Engineer: The target is a BFN domain-containing protein from Corynebacterium, possibly just one domain of it, and the binder is a 93-residue minibinder.

The target sequence is: MAFHVVEYLQVSVFPESHSCLVFRWNEKKRILPIWISPVDAIAQQRREAEIPPRRPRFEDLFLSVSSMGEIGFKELRITSFYEGEFIAALITESDFEIDCRPSDGIAIAHSLDLPILVDEEVLMQASVYVSEADMRQWFGLDFGEDITETGWEASASGDAAADADFSALMESMGVRESDLLGKKSDTDTEKDGGL

The starting binder is: SAVANIAQWLRLVQRFAAEHLQELPENARRLGLALAAFLIEEIQAAAARIQARHEREQAQGGPDPALQEESRREIQRLLDELRRRFRRYRANQ

Predicted starting complex, target first:
């Protein structure tokens, strides 16, 4: 059983209530999205924006109790992925494991600046390759200039076949690129195209 | 017209998501669906802008080459974006 250190990057919120914690497995340049509820995503956004809470949050109470008990923590682990659910554990300095949701674990790990580790099997099952260009465009993240080429250059060997397949898909739906770009004369048969 | 064809773009993206993302493992599929939703919103916003430019042409009594060129640039940008996403999907298979 092997655990790998991952970098927590941010919480991301997408249309239709898709929200995830975003981790990077730097060795493999892959992203691990861990899906969380919209409520937990909003809470995480507020933590990352450093918005002061009006009342103590769960992590404030948790840390107060653990401080009273002199309980130290050394890391957060993402230990399993089962039926679409990610299981996490906070590891104490005495090696006790405290089961938690990933969103709760991240709140504690952020507050205590703990390293985050993910089981290798979880990473193999659930991580996704995302190019550096797409990281910028879709997540707003910049990992600096990589000596590897842009996503365009990196995919050049397969691009002609992919472009042909894309064009064939468009044509199968009755859409040609020339028609969209206005090189073809209009016919009056089209009606209110107001979307 | 270009506005009518944008509605077909929305259906294309939706059908692509429904038919081609199902083959991915669940976690990758959810990411693909979330990203498709971004693209759909972007296309809808572009369609609204293109429609507004068309309405301005009608109000001023005829075609305006500058407004038509703005619409052509937006359509080209959307085509390029869709092609980039399709390439990445194929590279990850």
């Amino acid at each position: 059983m092997a655990f790998h250190v991952v970098e927590y990057l941010q919480v991301s919120v997408f249309p239709e209530s898709h929200s995830c914690l975003v981790f990077r497995w730097n060795e493999k340049k892959r992203i691990l999205p861990i899906w969380i509820s919209p409520v937990d995503a909003i809470a995480q956004q507020r933590r990352e924006a450093e918005i002061p809470p009006r009342r103590p949050r769960f992590e404030d109470l948790f840390l107060s109790v653990s401080s009273m008990g002199e309980i130290g923590f050394k890391e957060l682990r993402i230990t399993s992925f089962y039926e679409g659910e990610f299981i996490a554990a906070l590891i104490t300095e005495s090696d006790f494991e405290i089961d938690c949701r990933p969103s709760d674990g991240i709140a504690i790990a952020h507050s205590l600046d703990l390293p985050i580790l993910v089981d290798e099997e979880v990473l193999m099952q659930a991580s996704v390759y995302v190019s550096e260009a797409d990281m910028r465009q879709w997540f707003g993240l910049d990992f600096g200039e990589d000596i590897t080429e842009t996503g365009w250059e990196a995919s050049a060997s397969g691009d002609a076949a992919a472009d042909a397949d894309f064009s064939a898909l468009m044509e199968s739906m009755g859409v040609r690129e020339s028609d969209l770009l206005g090189k073809k004369s209009d016919t009056d048969t089209e009606k209110d195209g107001g979307l | 017209s270009a506005v009518a064809n944008i509605a077909q773009w929305l259906r294309l993206v939706q059908r692509f998501a429904a038919e081609h993302l199902q083959e991915l493992p669940e976690n990758a599929r959810r990411l693909g669906l979330a990203l498709a939703a971004f693209l759909i919103e972007e296309i809808q916003a572009a369609a609204a802008r293109i429609q507004a430019r068309h309405e301005r042409e009608q109000a001023q009594g005829g075609p305006d080459p500058a407004l038509q060129e703005e619409s052509r640039r937006e359509i080209q940008r959307l085509l390029d974006e869709l092609r980039r996403r399709f390439r990445r999907y194929r590279a990850n298979q």

Where do they meet?

Analyst: The site has two main parts. Binder helix 2 lies against target strands carrying F14, P15, P33 and W35. Binder helices 1 and 3 meet a largely helical stretch, with hydrophobic F166, L169, M170 and L180 among acidic residues. All structures and binding changes here are computed predictions rather than measurements. Each variant is compared with the reference, the best design so far.

Engineer: What happens with A28Y in helix 2?

Analyst: It scores below the reference. Binder A28 only grazes target V128, and the tyrosine variant cannot be placed reliably. There may be too little room for a ring, though that is an inference.

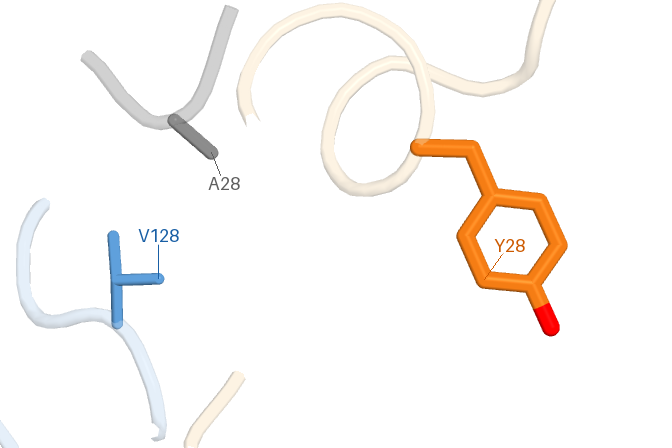
A28Y laid onto the reference pose near target V128, with the old side chain gray, the new one orange and target residues blue. Each close-up shows one of several predicted models, with close polar atoms joined by dashes; the text goes by what most predictions agree on, which may be fewer bonds.

Engineer: And A7E in helix 1 together with A28F?

Analyst: That variant is expected to be a weaker binder. Binder A7 has no lasting contact with the target, and the new arrangement is uncertain. Another aromatic at position 28 fits the crowding idea, but the glutamate could also contribute.

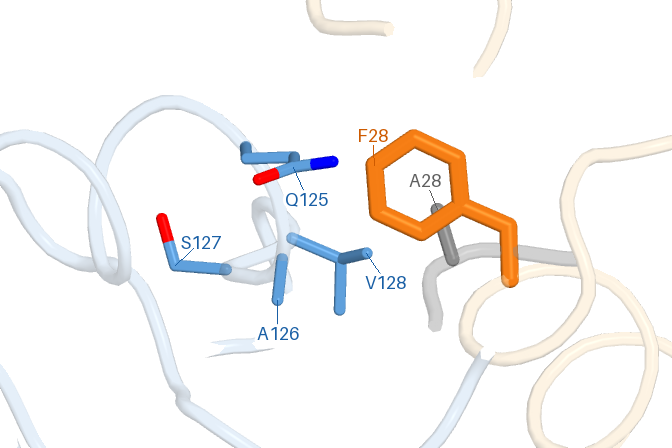
A28F beside target Q125, A126, S127 and V128.

Engineer: How does N27W in helix 2 fare?

Analyst: It is predicted to destabilize the complex. Binder N27 hydrogen-bonds to target W35 and to the backbone of target P33 and A126. Its small amide can both donate and accept hydrogen bonds, which a bulky indole cannot. Losing that network is a plausible cause, although the variant has no dependable pose.

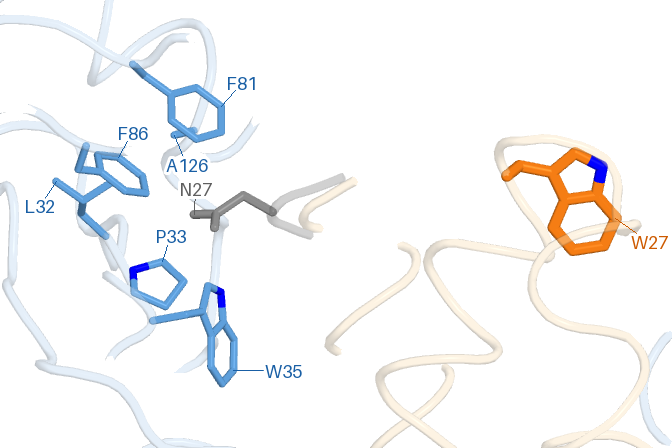
N27W laid onto the reference pose among target L32, P33, W35, F81, F86 and A126.

Engineer: What about A4V in helix 1 with L79F in helix 3?

Analyst: The pair scores below the reference. Binder A4 makes no steady contact, whereas L79 nestles against target M170, E177, L180 and L181. A rigid ring may fit there less well than leucine, but the variant's geometry is unresolved and neither swap is isolated.

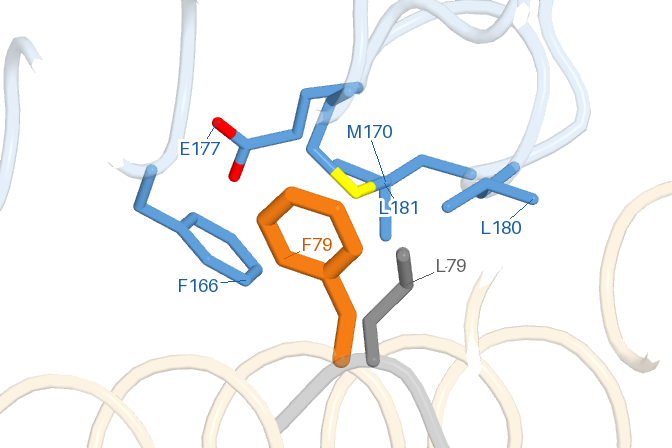
L79F with target F166, M170, E177, L180 and L181.

Engineer: What does A37V do in helix 2?

Analyst: The result is expected to be a weaker binder. Binder A37 rests against target P15. Valine branches close to the backbone and suits helices less well than alanine, which could matter, but there are no trustworthy new contacts to explain the drop.

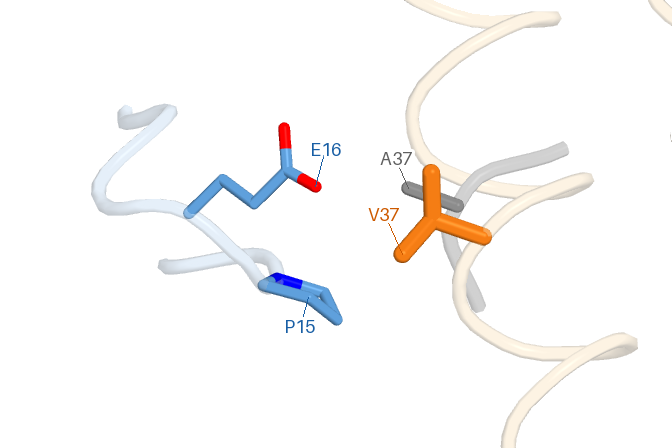
A37V next to target P15 and E16.

Engineer: And A4K in helix 1?

Analyst: It scores about level with the reference, so it is not kept. Like alanine, the lysine finds no steady partner. Nearby, binder N5 gains a hydrogen bond to the backbone of target D179, and binder L12 replaces W9 against target M170, with no clear net effect.

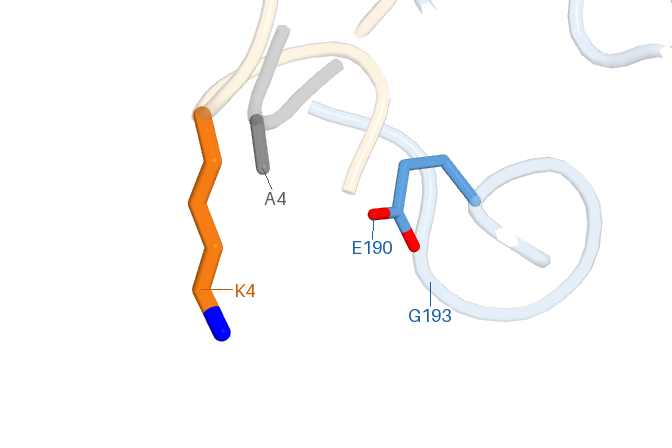
A4K with target E190 and G193.

Engineer: How about E26R and F38Y, both in helix 2?

Analyst: Together they are predicted to destabilize the complex. Binder E26 just brushes target G84, and binder F38 lies against target P15. One swap reverses a charge and the other adds a hydroxyl, but without a reliable pose the cause stays open.

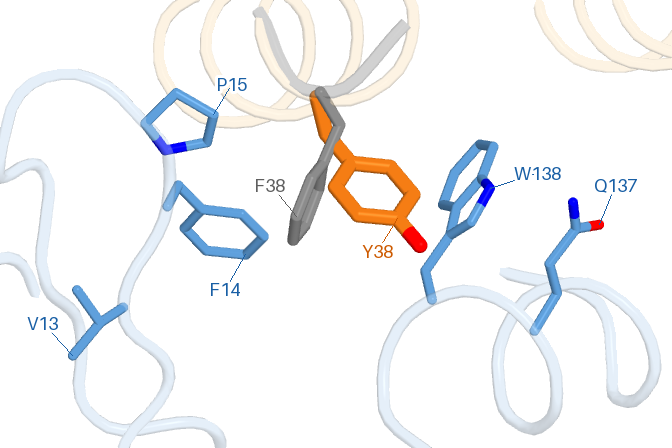
F38Y among target V13, F14, P15, Q137 and W138.

Engineer: What comes of R30E in helix 2 with F86H in helix 3?

Analyst: This variant scores below the reference. Binder R30 lies on target W35, and binder F86 touches target A162, D165 and F166. Glutamate is generally a poorer partner for an aromatic ring than arginine, and histidine is more polar than phenylalanine. Either could matter, and the new contacts are uncertain.

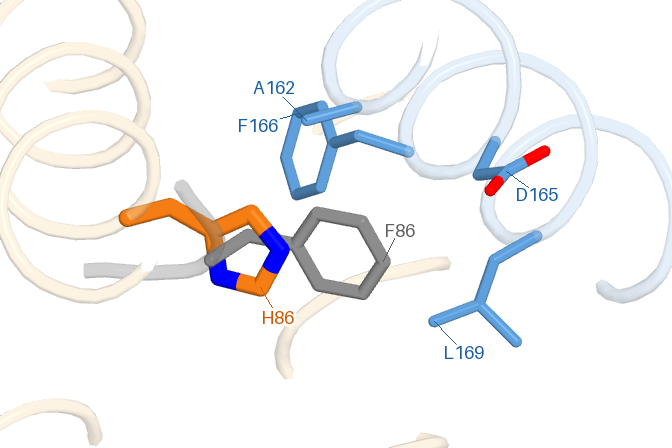
F86H laid onto the reference pose near target A162, D165, F166 and L169.

Engineer: And L82F in helix 3?

Analyst: It scores far above the starting design and becomes the reference. Both side chains contact target F166, but phenylalanine offers a broader, aromatic surface, which probably suits that ring better. The pose also shifts: binder W9 and L12 reach target V175, and binder V13 reaches target F166, while contacts such as binder L12 with target L169 disappear. The benefit may therefore extend beyond the ring itself.

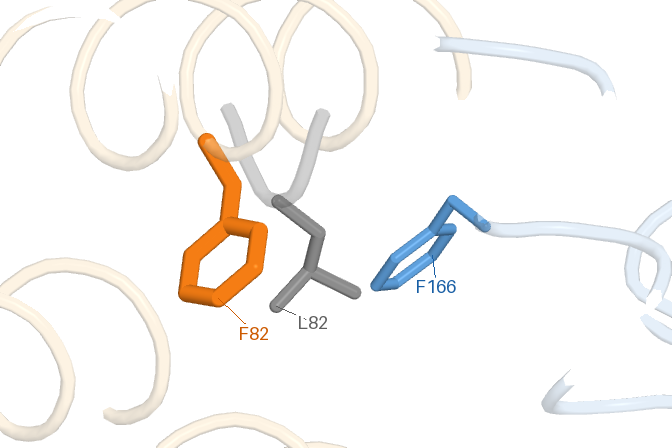
L82F beside target F166.

Engineer: With F82 in place, what do F38R in helix 2 and R85L in helix 3 do?

Analyst: They are predicted to stabilize the complex greatly, and both carry forward. Binder F38 touches target P15 and W138 in the reference. Arginine keeps P15, adds target F14 and hydrogen-bonds to the W138 backbone, as suits a long nonpolar stem with a polar tip. At binder position 85, leucine keeps arginine's contact with target W138 but gives up Q137. The pose moves again, and the credit cannot be divided between the swaps.

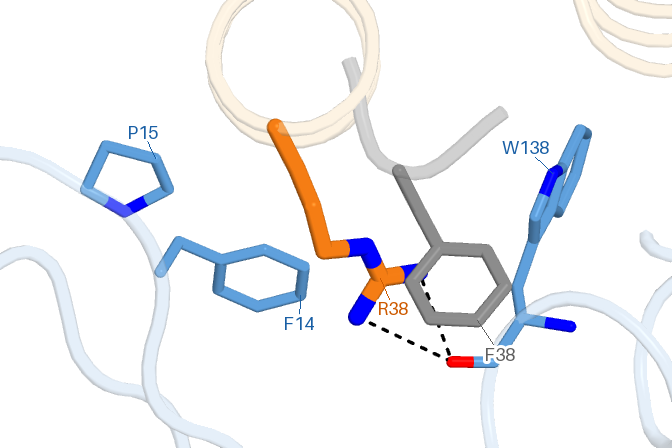
F38R with target F14, P15 and W138.

Engineer: What about N27E with A34H, both in helix 2?

Analyst: That variant is expected to be a much weaker binder. Glutamate still hydrogen-bonds to target W35 but loses asparagine's bonds to the backbone of target P33 and A126. A carboxylate cannot donate hydrogen bonds, so this agrees with N27W in suggesting that the amide matters. However, binder H34 adds target H18 to alanine's contacts with F14 and W35, and binder R88 loses a salt bridge to target D159, so position 27 may not explain everything.

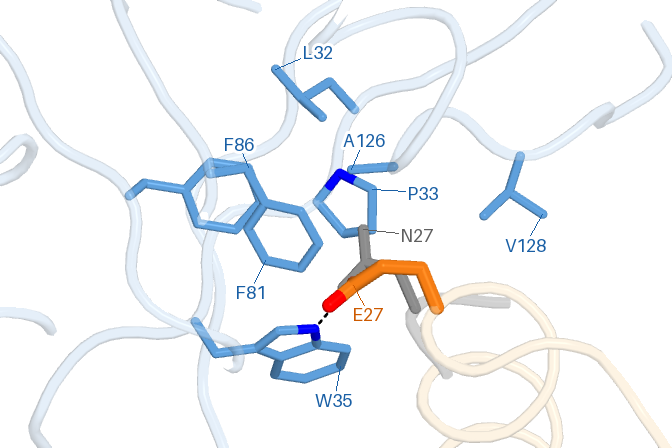
N27E among target L32, P33, W35, F81, F86, A126 and V128.

Engineer: How do W9L and F16L in helix 1 compare?

Analyst: They leave predicted binding about unchanged, and the reference stays. Binder W9 contacts target V175 and L180, whereas leucine scarcely reaches L180. At binder position 16, the contact with target L169 goes. Binder N5 and Q8 pick up target L180, perhaps compensating.

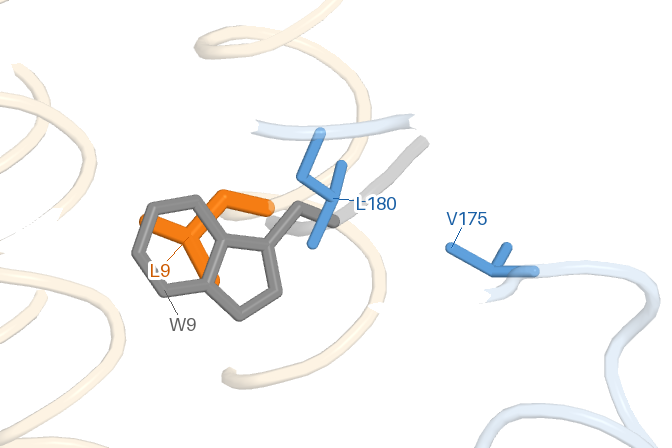
W9L near target V175 and L180.

Engineer: And W9L alone?

Analyst: It also scores about the same as the reference and is not kept. Again the leucine only skims target L180 while binder N5 and Q8 engage that residue. Taken together, these variants suggest that neither aromatic ring, at binder position 9 or 16, is essential.

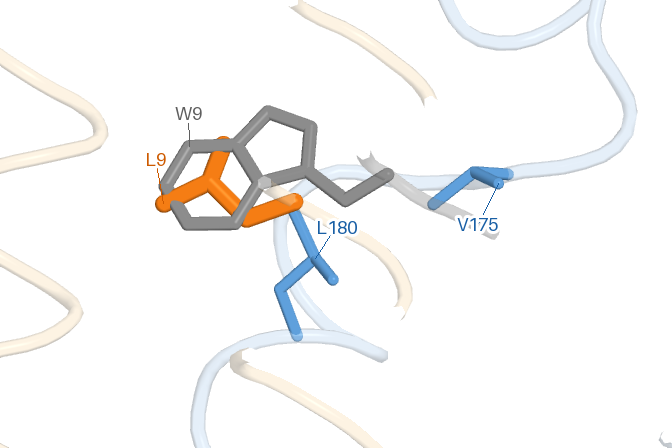
W9L as a single swap, with target V175 and L180.

Engineer: What happens with F86H and R88F in helix 3?

Analyst: This variant is expected to be a stronger binder, and it becomes the reference. Binder R88 forms salt bridges with target D134 and D159 and a hydrogen bond to S131. Phenylalanine trades those for hydrophobic contact with target V128 and V130, while staying against W138. Binder H86 retains target D165 and F166 but loses A162 and L169.

Covering the hydrophobic patch may be worth more than the salt bridges, though neither swap is isolated. F86H also appears in the lower-scoring pair with R30E, on a different reference, so its own effect is unknown.

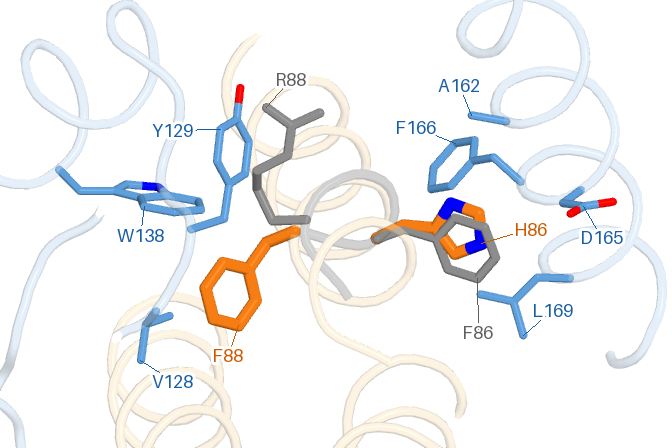
R88F and F86H with target V128, Y129, W138, A162, D165, F166 and L169.

Engineer: What does F16M do in helix 1?

Analyst: Predicted stability hardly changes, so F16 stays. The phenylalanine rests on target L169, while methionine makes only glancing contact with target L169 and M173. Binder H20 picks up L169 as other contacts come and go. As with leucine, this position seems tolerant of another nonpolar side chain.

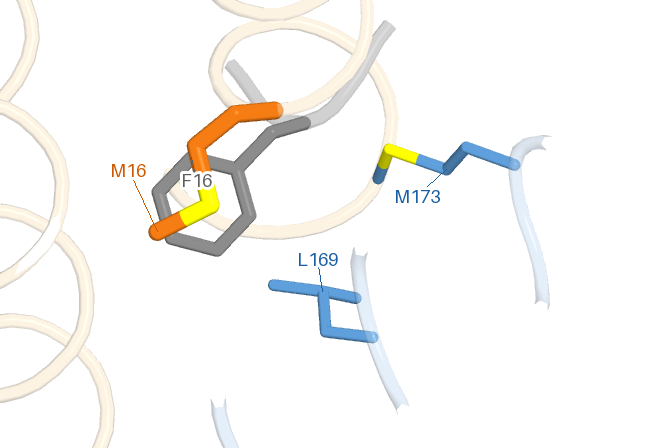
F16M beside target L169 and M173.

Engineer: And A37R in helix 2?

Analyst: It scores on a par with the reference and is not carried forward. Arginine keeps alanine's contact with target P15, adding a salt bridge to target E16 and a hydrogen bond to H18. Meanwhile binder R38 loses its bond to the backbone of target W138, which may cancel the gain. Since arginine fits, size alone is unlikely to explain the A37V result, although the references differ.

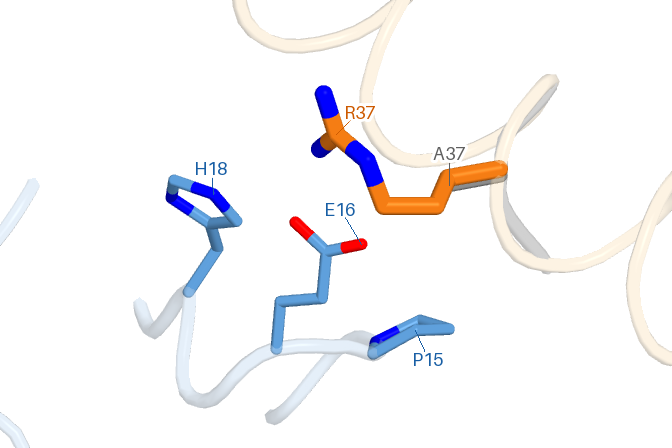
A37R with target P15, E16 and H18.

Engineer: Which design is best overall?

Analyst: The one carrying F38R, L82F, R85L, F86H and R88F. It scores far above the start, and its interface is predicted with confidence.

Its sequence is: SAVANIAQWLRLVQRFAAEHLQELPENARRLGLALAARLIEEIQAAAARIQARHEREQAQGGPDPALQEESRREIQRLLDEFRRLHRFYRANQ

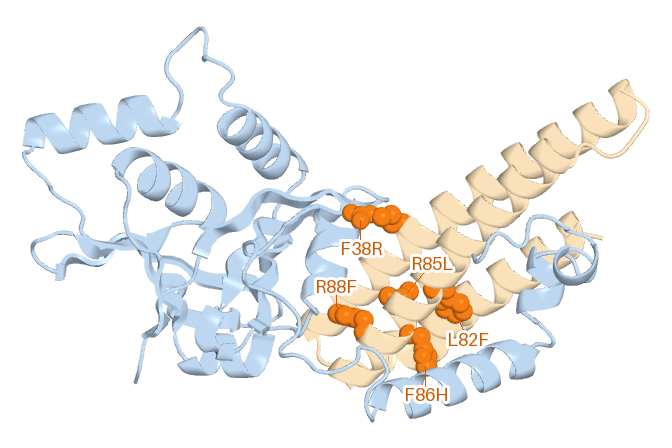
The whole final complex, with the target pale blue, the binder pale orange and the side chains that differ from the start as orange spheres.

Engineer: So what does this target want from a binder?

Analyst: The predictions favor hydrophobic coverage supported by well-placed hydrogen bonds. The clearest evidence is for phenylalanine at binder position 82, which in the best design meets target F166, L169 and M170. Binder leucines 12 and 79 cover more of that surface, while R83 and R90 pair with the acidic residues around it.

On helix 2, they favor a small amide at position 27, bonded to target W35 and the backbone of P33 and A126. Arginine at binder position 38 spans target F14, P15 and the W138 backbone, and phenylalanine at 88 in helix 3 covers target V128, V130 and W138. Those choices are supported only in pairs, with L85 and H86 respectively.

The predictions argue against aromatics at binder position 28, tryptophan or glutamate at 27, and valine at 37. L79F, R30E, E26R, F38Y and A34H deserve caution, though each appears only alongside another swap, as do A28F and N27E. Binder positions 4, 9 and 16 allow some variation. An added salt bridge, as at position 37, need not improve predicted binding, so each new contact has to be weighed against what its neighbours lose.